# Replacements in a minibinder against Elongin-B

The target is Elongin-B.

Target sequence: MDVFLMIRRKKLTIFTDAKDTTTVLELKKIIEGILKIPPQDQQLFNKDNTIMEDDRMLQDYGLTSATAKAQSPATVGLAVRESVDTFEHLELTPYSAPPDLPDVMKSQEANGQEQSS

Starting minibinder: GNYGDEEIAYFELRDGEDELIIEVTIKNGKPEVKIIKVKAKSKKRLKKLLNLEKHEFILKAYKEALEKHFGIKVELDEKEIIPNIFKKQ

In silico complex, binder last:
Amino acid sequence: MDVFLMIRRKKLTIFTDAKDTTTVLELKKIIEGILKIPPQDQQLFNKDNTIMEDDRMLQDYGLTSATAKAQSPATVGLAVRESVDTFEHLELTPYSAPPDLPDVMKSQEANGQEQSS
Amino acid sequence: GNYGDEEIAYFELRDGEDELIIEVTIKNGKPEVKIIKVKAKSKKRLKKLLNLEKHEFILKAYKEALEKHFGIKVELDEKEIIPNIFKKQ
């Protein structure tokens, strides 16, 4: 079954699809084809920041067609090796946000006053 | 990140041995779309790759996800992708 992924590292996102039976190592090879970073220099993280092991399948981490849909891709974190002994910390830079709080939140404050009338 | 203050997205599409990787760089809220890999035997095979029902759905969904996350508009349709690839070759 197809699973749809957002692989996230800082301000970098990869949108790709795989199978629920794809191994973590196979996913690292897909990433290598895009970023030119060999699998041994990659760490992949599940939703709970658990390091994903090369010999496991994506479905072993709950990545299935029910949880990783094209319109709602599942997030996999990526950290890259900085030196022989060190990987960078997994820090997902927030997306560039739209301008300030939407009018709905400002209206929520006004709605509270209006509703009290 | 390492690419300055840009946000970068990659869309990877595959069908058998055929592959297409699309890079979208978002700089100051402006998207720039670039094709960074084409592995297809012909223009006809590349059009097929883009027009597979699976990939039409995926491209629409990824475009929507990207637009929601970054508050931008991105054009990824066949007419923008195919001519640019073959114009450079």

All structures and effects described here come from a structural model and remain predictions, unconfirmed by measurement.

## Design 1: Y10R + E12V + I21L

On the binder's first strand, Y10 rests against target L12, I14, I34 and L35, while E12 hydrogen-bonds to target T16. Both E12 and the second strand's I21 touch target I34.

Predicted affinity is essentially unchanged, so the starting design remains the incumbent, the best so far. R10 keeps only L12 of those hydrophobic partners, V12 lies against T16 and I34, and L21 still meets I34. The backbone hydrogen bonds to target T13 and F15 survive, which may explain the tolerance: strand pairing can accommodate many side chains.

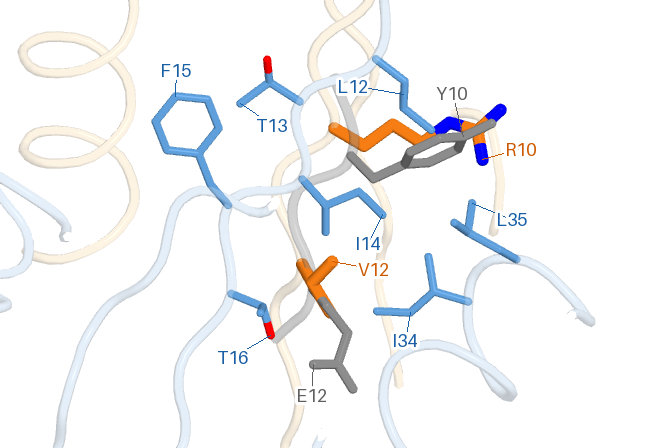
Y10R and E12V beside target L12 to T16, I34 and L35, with old side chains gray, new ones orange and target residues blue. The close-ups each come from a single predicted structure, whose polar contacts are dashed; some don't hold up in repeat predictions, and the text doesn't count them.

## Design 2: H69Y

H69, in the binder's second helix, lies against target Y95.

The replacement is expected to enhance affinity, and this design becomes the incumbent. Y69 itself only grazes target P99. The binder resettles, bringing its R14 against target I30 and its F57 against target F4 while giving up other contacts. Any benefit seems to lie in this rearrangement more than in the new ring.

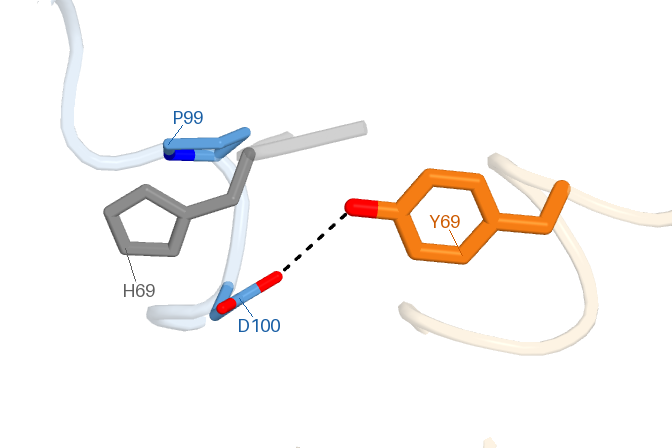
H69Y near target P99 and D100, with the old binder overlaid on the new pose.

## Design 3: H55P + K68L

Both positions lie in the second helix, where H55 brushes target D17 and K68 has no lasting partner.

Together they are predicted to destabilize the complex severely. Neither new residue engages the target, and binder I58 and A61 lose target T16 and F15, respectively. Proline lacks the amide hydrogen used in helical hydrogen bonding, so a distorted helix is plausible, though K68L may contribute.

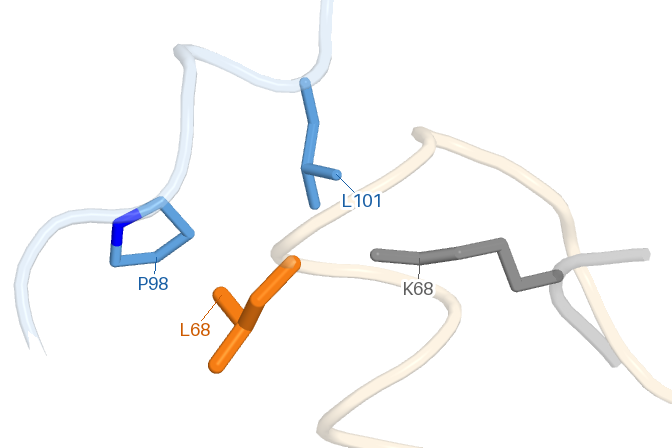
K68L near target P98 and L101, with the old binder overlaid on the new pose.

## Design 4: F11I

F11 projects from the binder's first strand onto target F15.

No appreciable change in binding is predicted, and the incumbent stands. I11 reaches the same ring, while gains and losses elsewhere appear to cancel. A branched aliphatic side chain seems to serve here as well as an aromatic one.

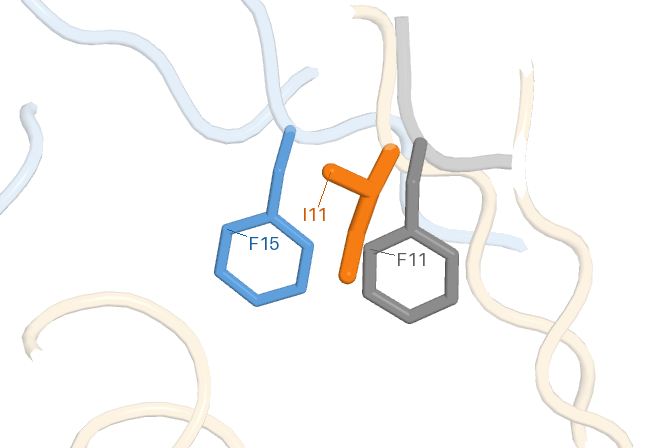
F11I against target F15.

## Design 5: G4D + Y69Q

G4 sits in a binder loop without a regular partner, and Y69 makes only its glancing contact with target P99.

Predicted affinity increases, and both replacements pass into the new incumbent. D4 finds no partner, but Q69 lies along target P99 and D100 and hydrogen-bonds to the D100 backbone. A flexible amide may suit this stretch of exposed backbone, although the pair alone cannot show which replacement matters.

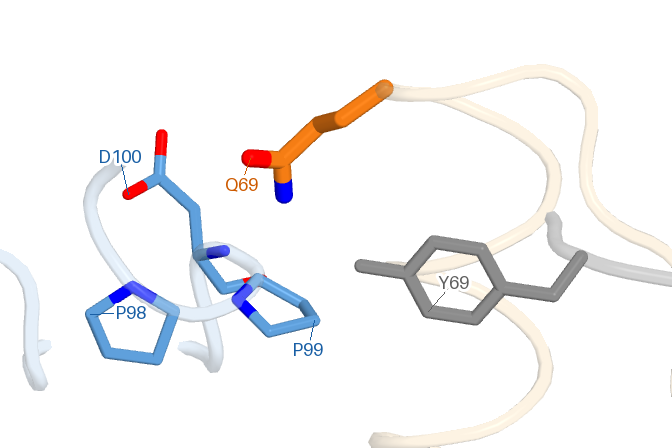
Y69Q beside target P98, P99 and D100, with the old binder overlaid on the new pose.

## Design 6: E6K

E6, in the loop before the binder's first strand, lightly touches target K11.

This single replacement is predicted to diminish binding sharply. K6 is just as loosely associated with K11, but the charges now match, making repulsion a likely cause. The binder also shifts and loses contacts with target I30, Q71 and P99.

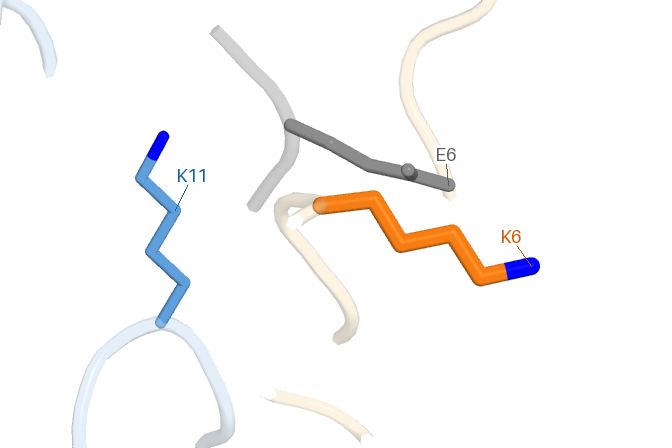
E6K next to target K11.

## Design 7: I8V + E12Y

Binder I8 pairs through its backbone with target K11 and T13 and leans on target L12. Binder E12 hydrogen-bonds to target T16 and touches I30 and I34.

Predicted affinity holds level, so neither replacement is adopted. V8 keeps the pairing but loses L12. Y12 covers T16, I30 and I34, perhaps making up in surface contact for the lost hydrogen bond.

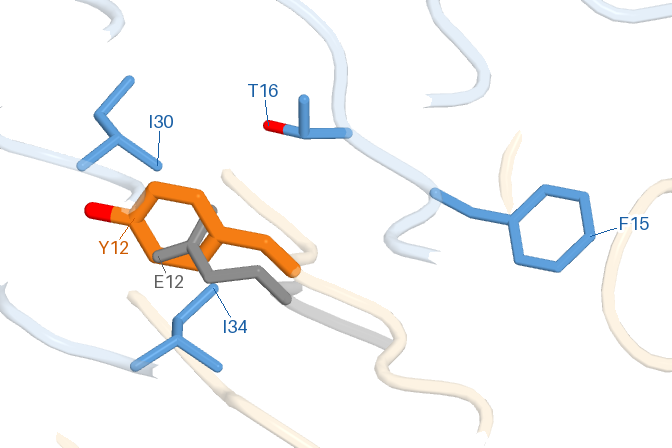
E12Y among target F15, T16, I30 and I34.

## Design 8: A61G

A61, in the second helix, just reaches target L101 and P102.

Removing its methyl group is expected to reduce affinity. G61 sits loosely by target A70 and Q71, and binder K54 loses both target F4 and its salt bridge to target D17. Glycine favors helices much less than alanine does and may loosen this one.

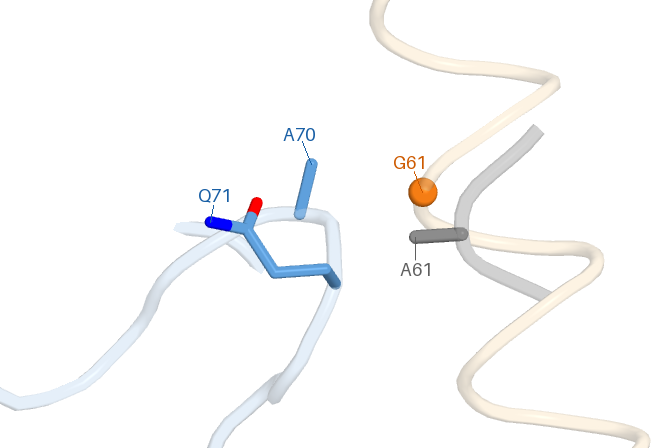
A61G near target A70 and Q71, with the old binder overlaid on the new pose.

## Design 9: E7Q + Y10F + I21M

Binder E7 skims target K11, Y95, S96 and P98. Y10 occupies the target's L12, I14, I34 and L35 patch, and I21 brushes target G33 and I34.

Predicted affinity is far lower. Q7 touches only K11, F10 loses L35, M21 meets I34, and the salt bridge from binder K54 disappears. Since design 1 tolerates a larger loss of contact at position 10, suspicion falls on the charge removed beside K11, though it is not isolated.

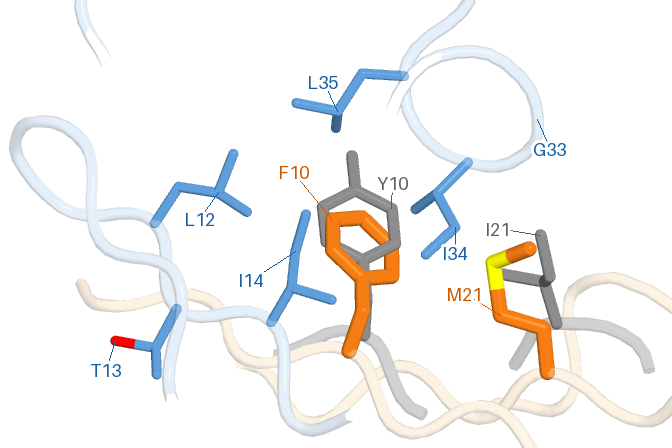
Y10F and I21M near target L12, T13, I14, G33, I34 and L35.

## Design 10: Q69Y

Binder Q69 runs along target P99 and D100, hydrogen-bonding to the latter's backbone.

Restoring tyrosine is predicted to destabilize the complex. The ring only skims target P98 and P99, and the hydrogen bond is gone. Because binder D4 is still present, this comparison shows that glutamine is favored in its own right, possibly for that bond.

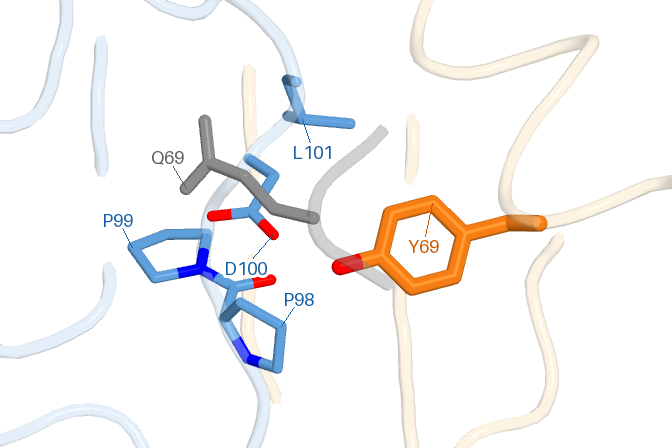
Q69Y beside target P98 to L101, with the old binder overlaid on the new pose.

## Design 11: E6K + E7N

These adjacent binder glutamates both lie loosely against target K11, with E7 also near target Y95, S96 and P98.

Predicted affinity decreases steeply. K6 and N7 retain only faint contact with K11. Exchanging two negative charges for one positive charge probably disfavors this approach, but E6K alone already carries a large predicted penalty, leaving the share of E7N unknown.

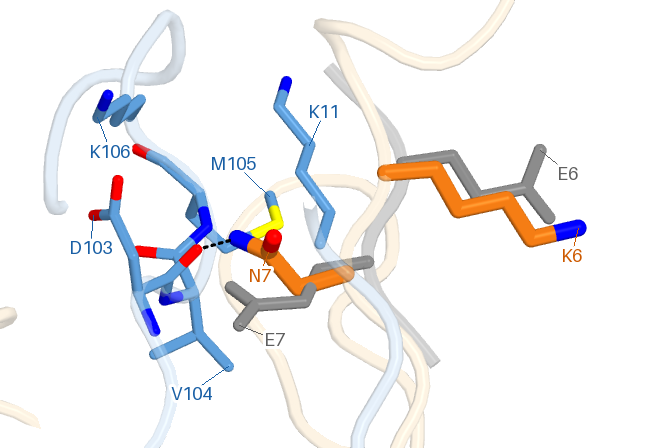
E6K and E7N with target K11 and D103 to K106, the old binder overlaid on the new pose.

## Design 12: I8V + E12Y + E19R

The replacements of design 7 return, at positions facing target L12 and target T16, I30 and I34. They are joined by one at E19, a second-strand residue with no persistent target contact.

The combination is expected to reduce affinity greatly. V8 and Y12 keep their backbone pairing, R19 finds no partner, and the binder's second helix loses contacts with target P99. Comparison with design 7 implicates E19R, at least in this background. Its own contacts offer no explanation, so the charge reversal may act indirectly.

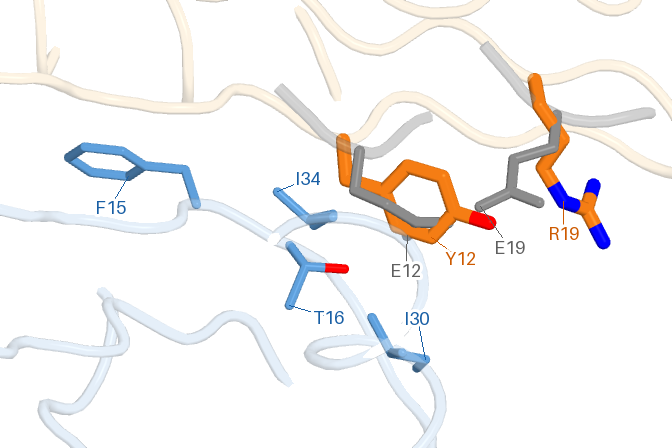
E12Y and E19R, shown with target F15, T16, I30 and I34.

## Design 13: I8G + E12K + Y62F

Binder I8 touches target L12, and E12 meets target T16, I30 and I34. In the second helix, Y62 contacts target F15 and P99.

A large loss of binding is predicted. G8 gives up L12, K12 loses I34 and the T16 hydrogen bond, and F62 keeps only F15. New contacts from binder Y3 to target I37, D41 and V80 do not compensate. Glycine may loosen the paired strand, but any of the three replacements could contribute.

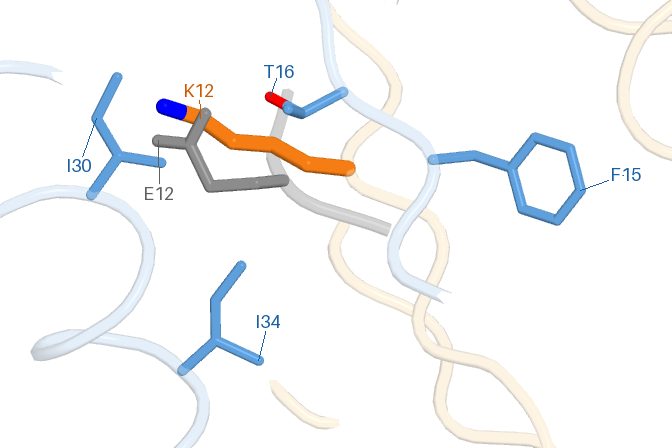
E12K near target F15, T16, I30 and I34.

## Design 14: E6R + E12A + R14Y

Binder E6 borders target K11, E12 engages target T16, I30 and I34, and R14, on the first strand, hydrogen-bonds to the target's D17 backbone.

These replacements are predicted to diminish binding drastically. A12 retains only its backbone bond to target F15, Y14 has no stable partner, and R6 places a positive charge beside K11. Lost contacts and repulsion like that inferred for E6K are both credible causes.

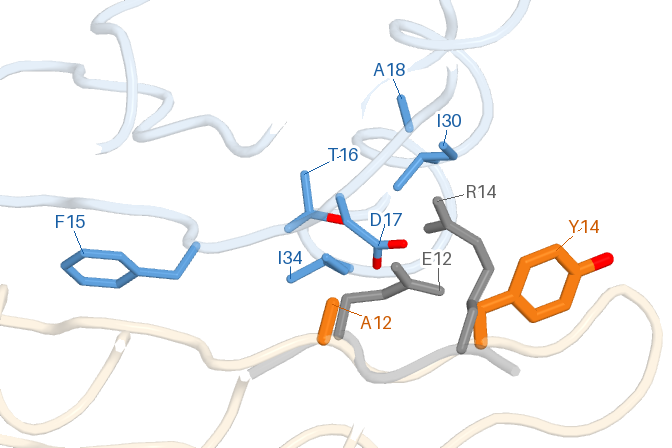
E12A and R14Y near target F15 to A18, I30 and I34.

## Design 15: I21N + A61F

Both old residues make marginal contacts, binder I21 with target G33 and I34, and A61 with target L101 and P102.

Predicted affinity is lower. N21 leaves the interface, whereas F61 reaches target M6, F15 and P73 as the binder shifts and loses contacts with target I30 and P99. The large ring may displace the helix, or asparagine may suit the binder's strand poorly.

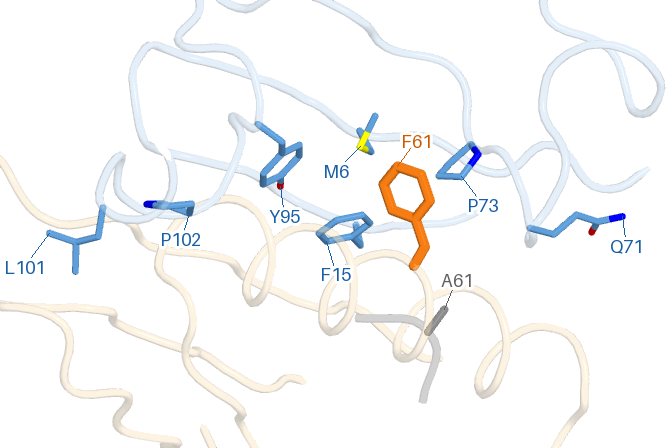
A61F among target M6, F15, Q71, P73, Y95, L101 and P102.

## Design 16: F11L + F57E + A65N

Binder F11 touches target F15. In the second helix, F57 rests on target A70 and Q71, and A65 on target P99.

The set is expected to reduce affinity. L11 keeps F15, and N65 reaches target F15 and P73 and hydrogen-bonds to the A70 backbone, but E57 makes no lasting contact. Losing the F57 ring, along with binder K54's salt bridge, may outweigh the new bond.

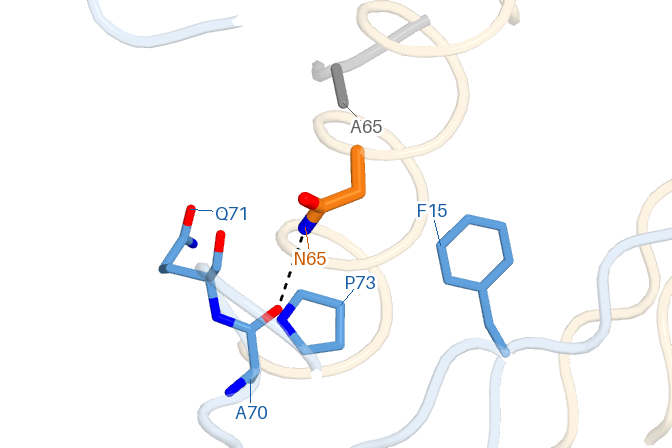
A65N near target F15, A70, Q71 and P73, with the old binder overlaid on the new pose.

## Design 17: E6A + R14H + L66Q

Binder E6 grazes target K11, R14 bonds to the target's D17 backbone, and L66, in the second helix, touches target P99.

The three are predicted to boost binding, and all enter the new incumbent. H14 keeps the hydrogen bond and also lies against D17. A6 stays near K11, which binder E7 now contacts more firmly. Q66 loses P99, as do binder Y62 and Q69. The closer fit along the first strand may be responsible, though no replacement is isolated. Position 6 evidently need not be acidic.

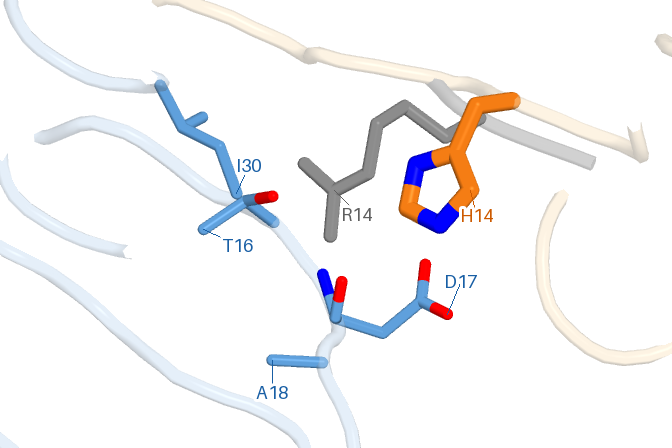
R14H near target T16, D17, A18 and I30.

## Design 18: A6K + E7N + I8V

Binder A6 brushes target K11, while E7 lies against target K11 and Y95 and hydrogen-bonds to S96. I8 pairs with the target backbone at K11 and T13.

The complex is predicted to be strongly destabilized. N7 loses Y95 and S96, K6 sits loosely by K11 and L12, and V8 touches L12 but loses the backbone bond to K11. This end of the strand appears to lose both anchoring and charge complementarity.

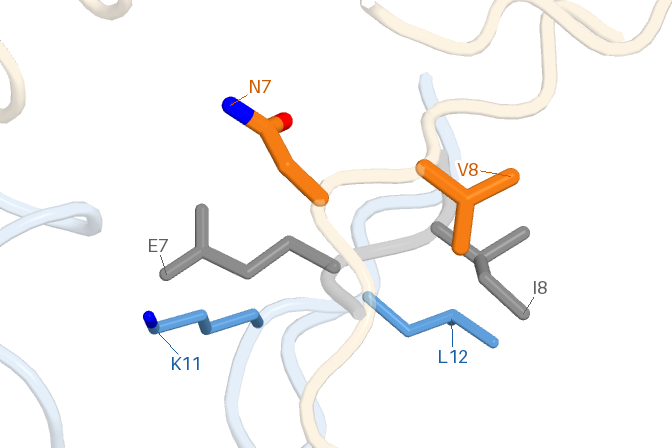
E7N and I8V near target K11 and L12, with the old binder overlaid on the new pose.

## Design 19: A6K + E7N

Binder A6, near target K11, and E7, engaging target K11, Y95 and S96, are replaced with I8 left intact.

Predicted affinity again falls steeply. Both new residues merely graze K11, and the S96 hydrogen bond is lost. The penalty therefore does not require I8V, and probably reflects the added positive charge, the lost glutamate, or both.

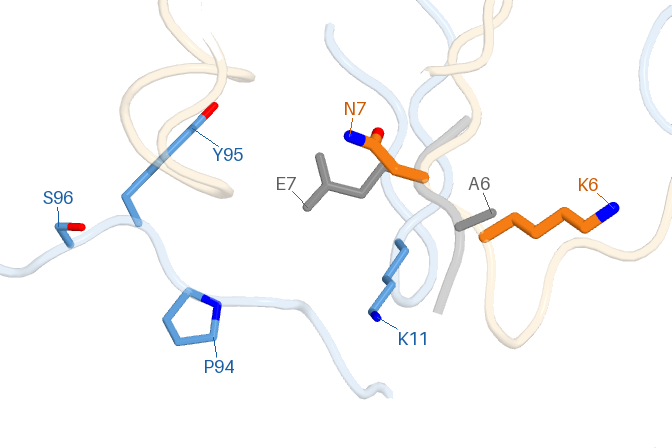
A6K and E7N near target K11, P94, Y95 and S96.

## What Elongin-B asks of a binder

The best design overall is design 17, which differs from the start by G4D + E6A + R14H + L66Q + H69Q. Its predicted affinity is much higher, and its interface is modelled with confidence.

Final sequence: GNYDDAEIAYFELHDGEDELIIEVTIKNGKPEVKIIKVKAKSKKRLKKLLNLEKHEFILKAYKEAQEKQFGIKVELDEKEIIPNIFKKQ

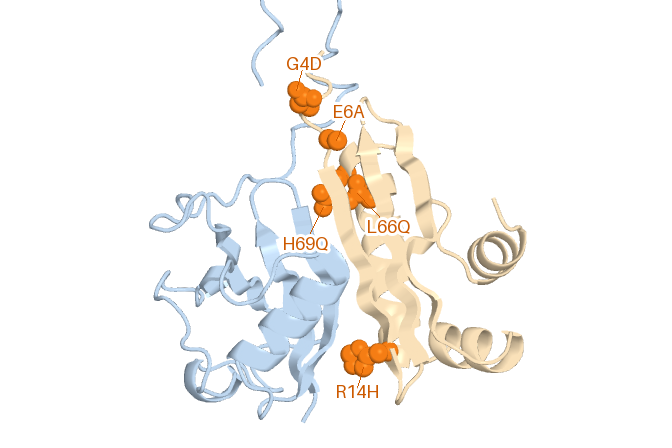
The final complex, with the target pale blue, the binder pale orange and side chains changed from the start as orange spheres.

The predictions favor a binder strand whose backbone, at positions 8, 10 and 12, pairs with target K11, T13 and F15. Its side chains have some latitude. Y10 covers target L12, I14, I34 and L35, although arginine is tolerated in one combination. Position 11 takes phenylalanine or isoleucine against target F15. Position 12 accepts glutamate, valine or tyrosine, all of which reach target T16 and I34, and H14 adds a hydrogen bond and close contact at target D17.

Near target K11, the predictions favor acidic or neutral residues. Binder D5 forms a salt bridge with it, E7 touches it while bonding to target S96, and position 6 accepts alanine. Every design with lysine or arginine at 6, or without glutamate at 7, has much lower predicted affinity, though position 7 never changes alone.

The second helix supplies the other contact surface: a positive K54 for target D17, an aromatic F57 for target A70 and Q71, hydrophobic I58 and Y62 for target F15, and F70 for target S96 to P98. Alanine is favored over glycine at 61. Glutamine is favored over tyrosine at 69, although its contact with target P99 does not persist in the final model.

Beyond positive charge beside target K11, the predictions argue against glycine or proline within this helix and against arginine at binder position 19, the last two judged only in combination with other replacements.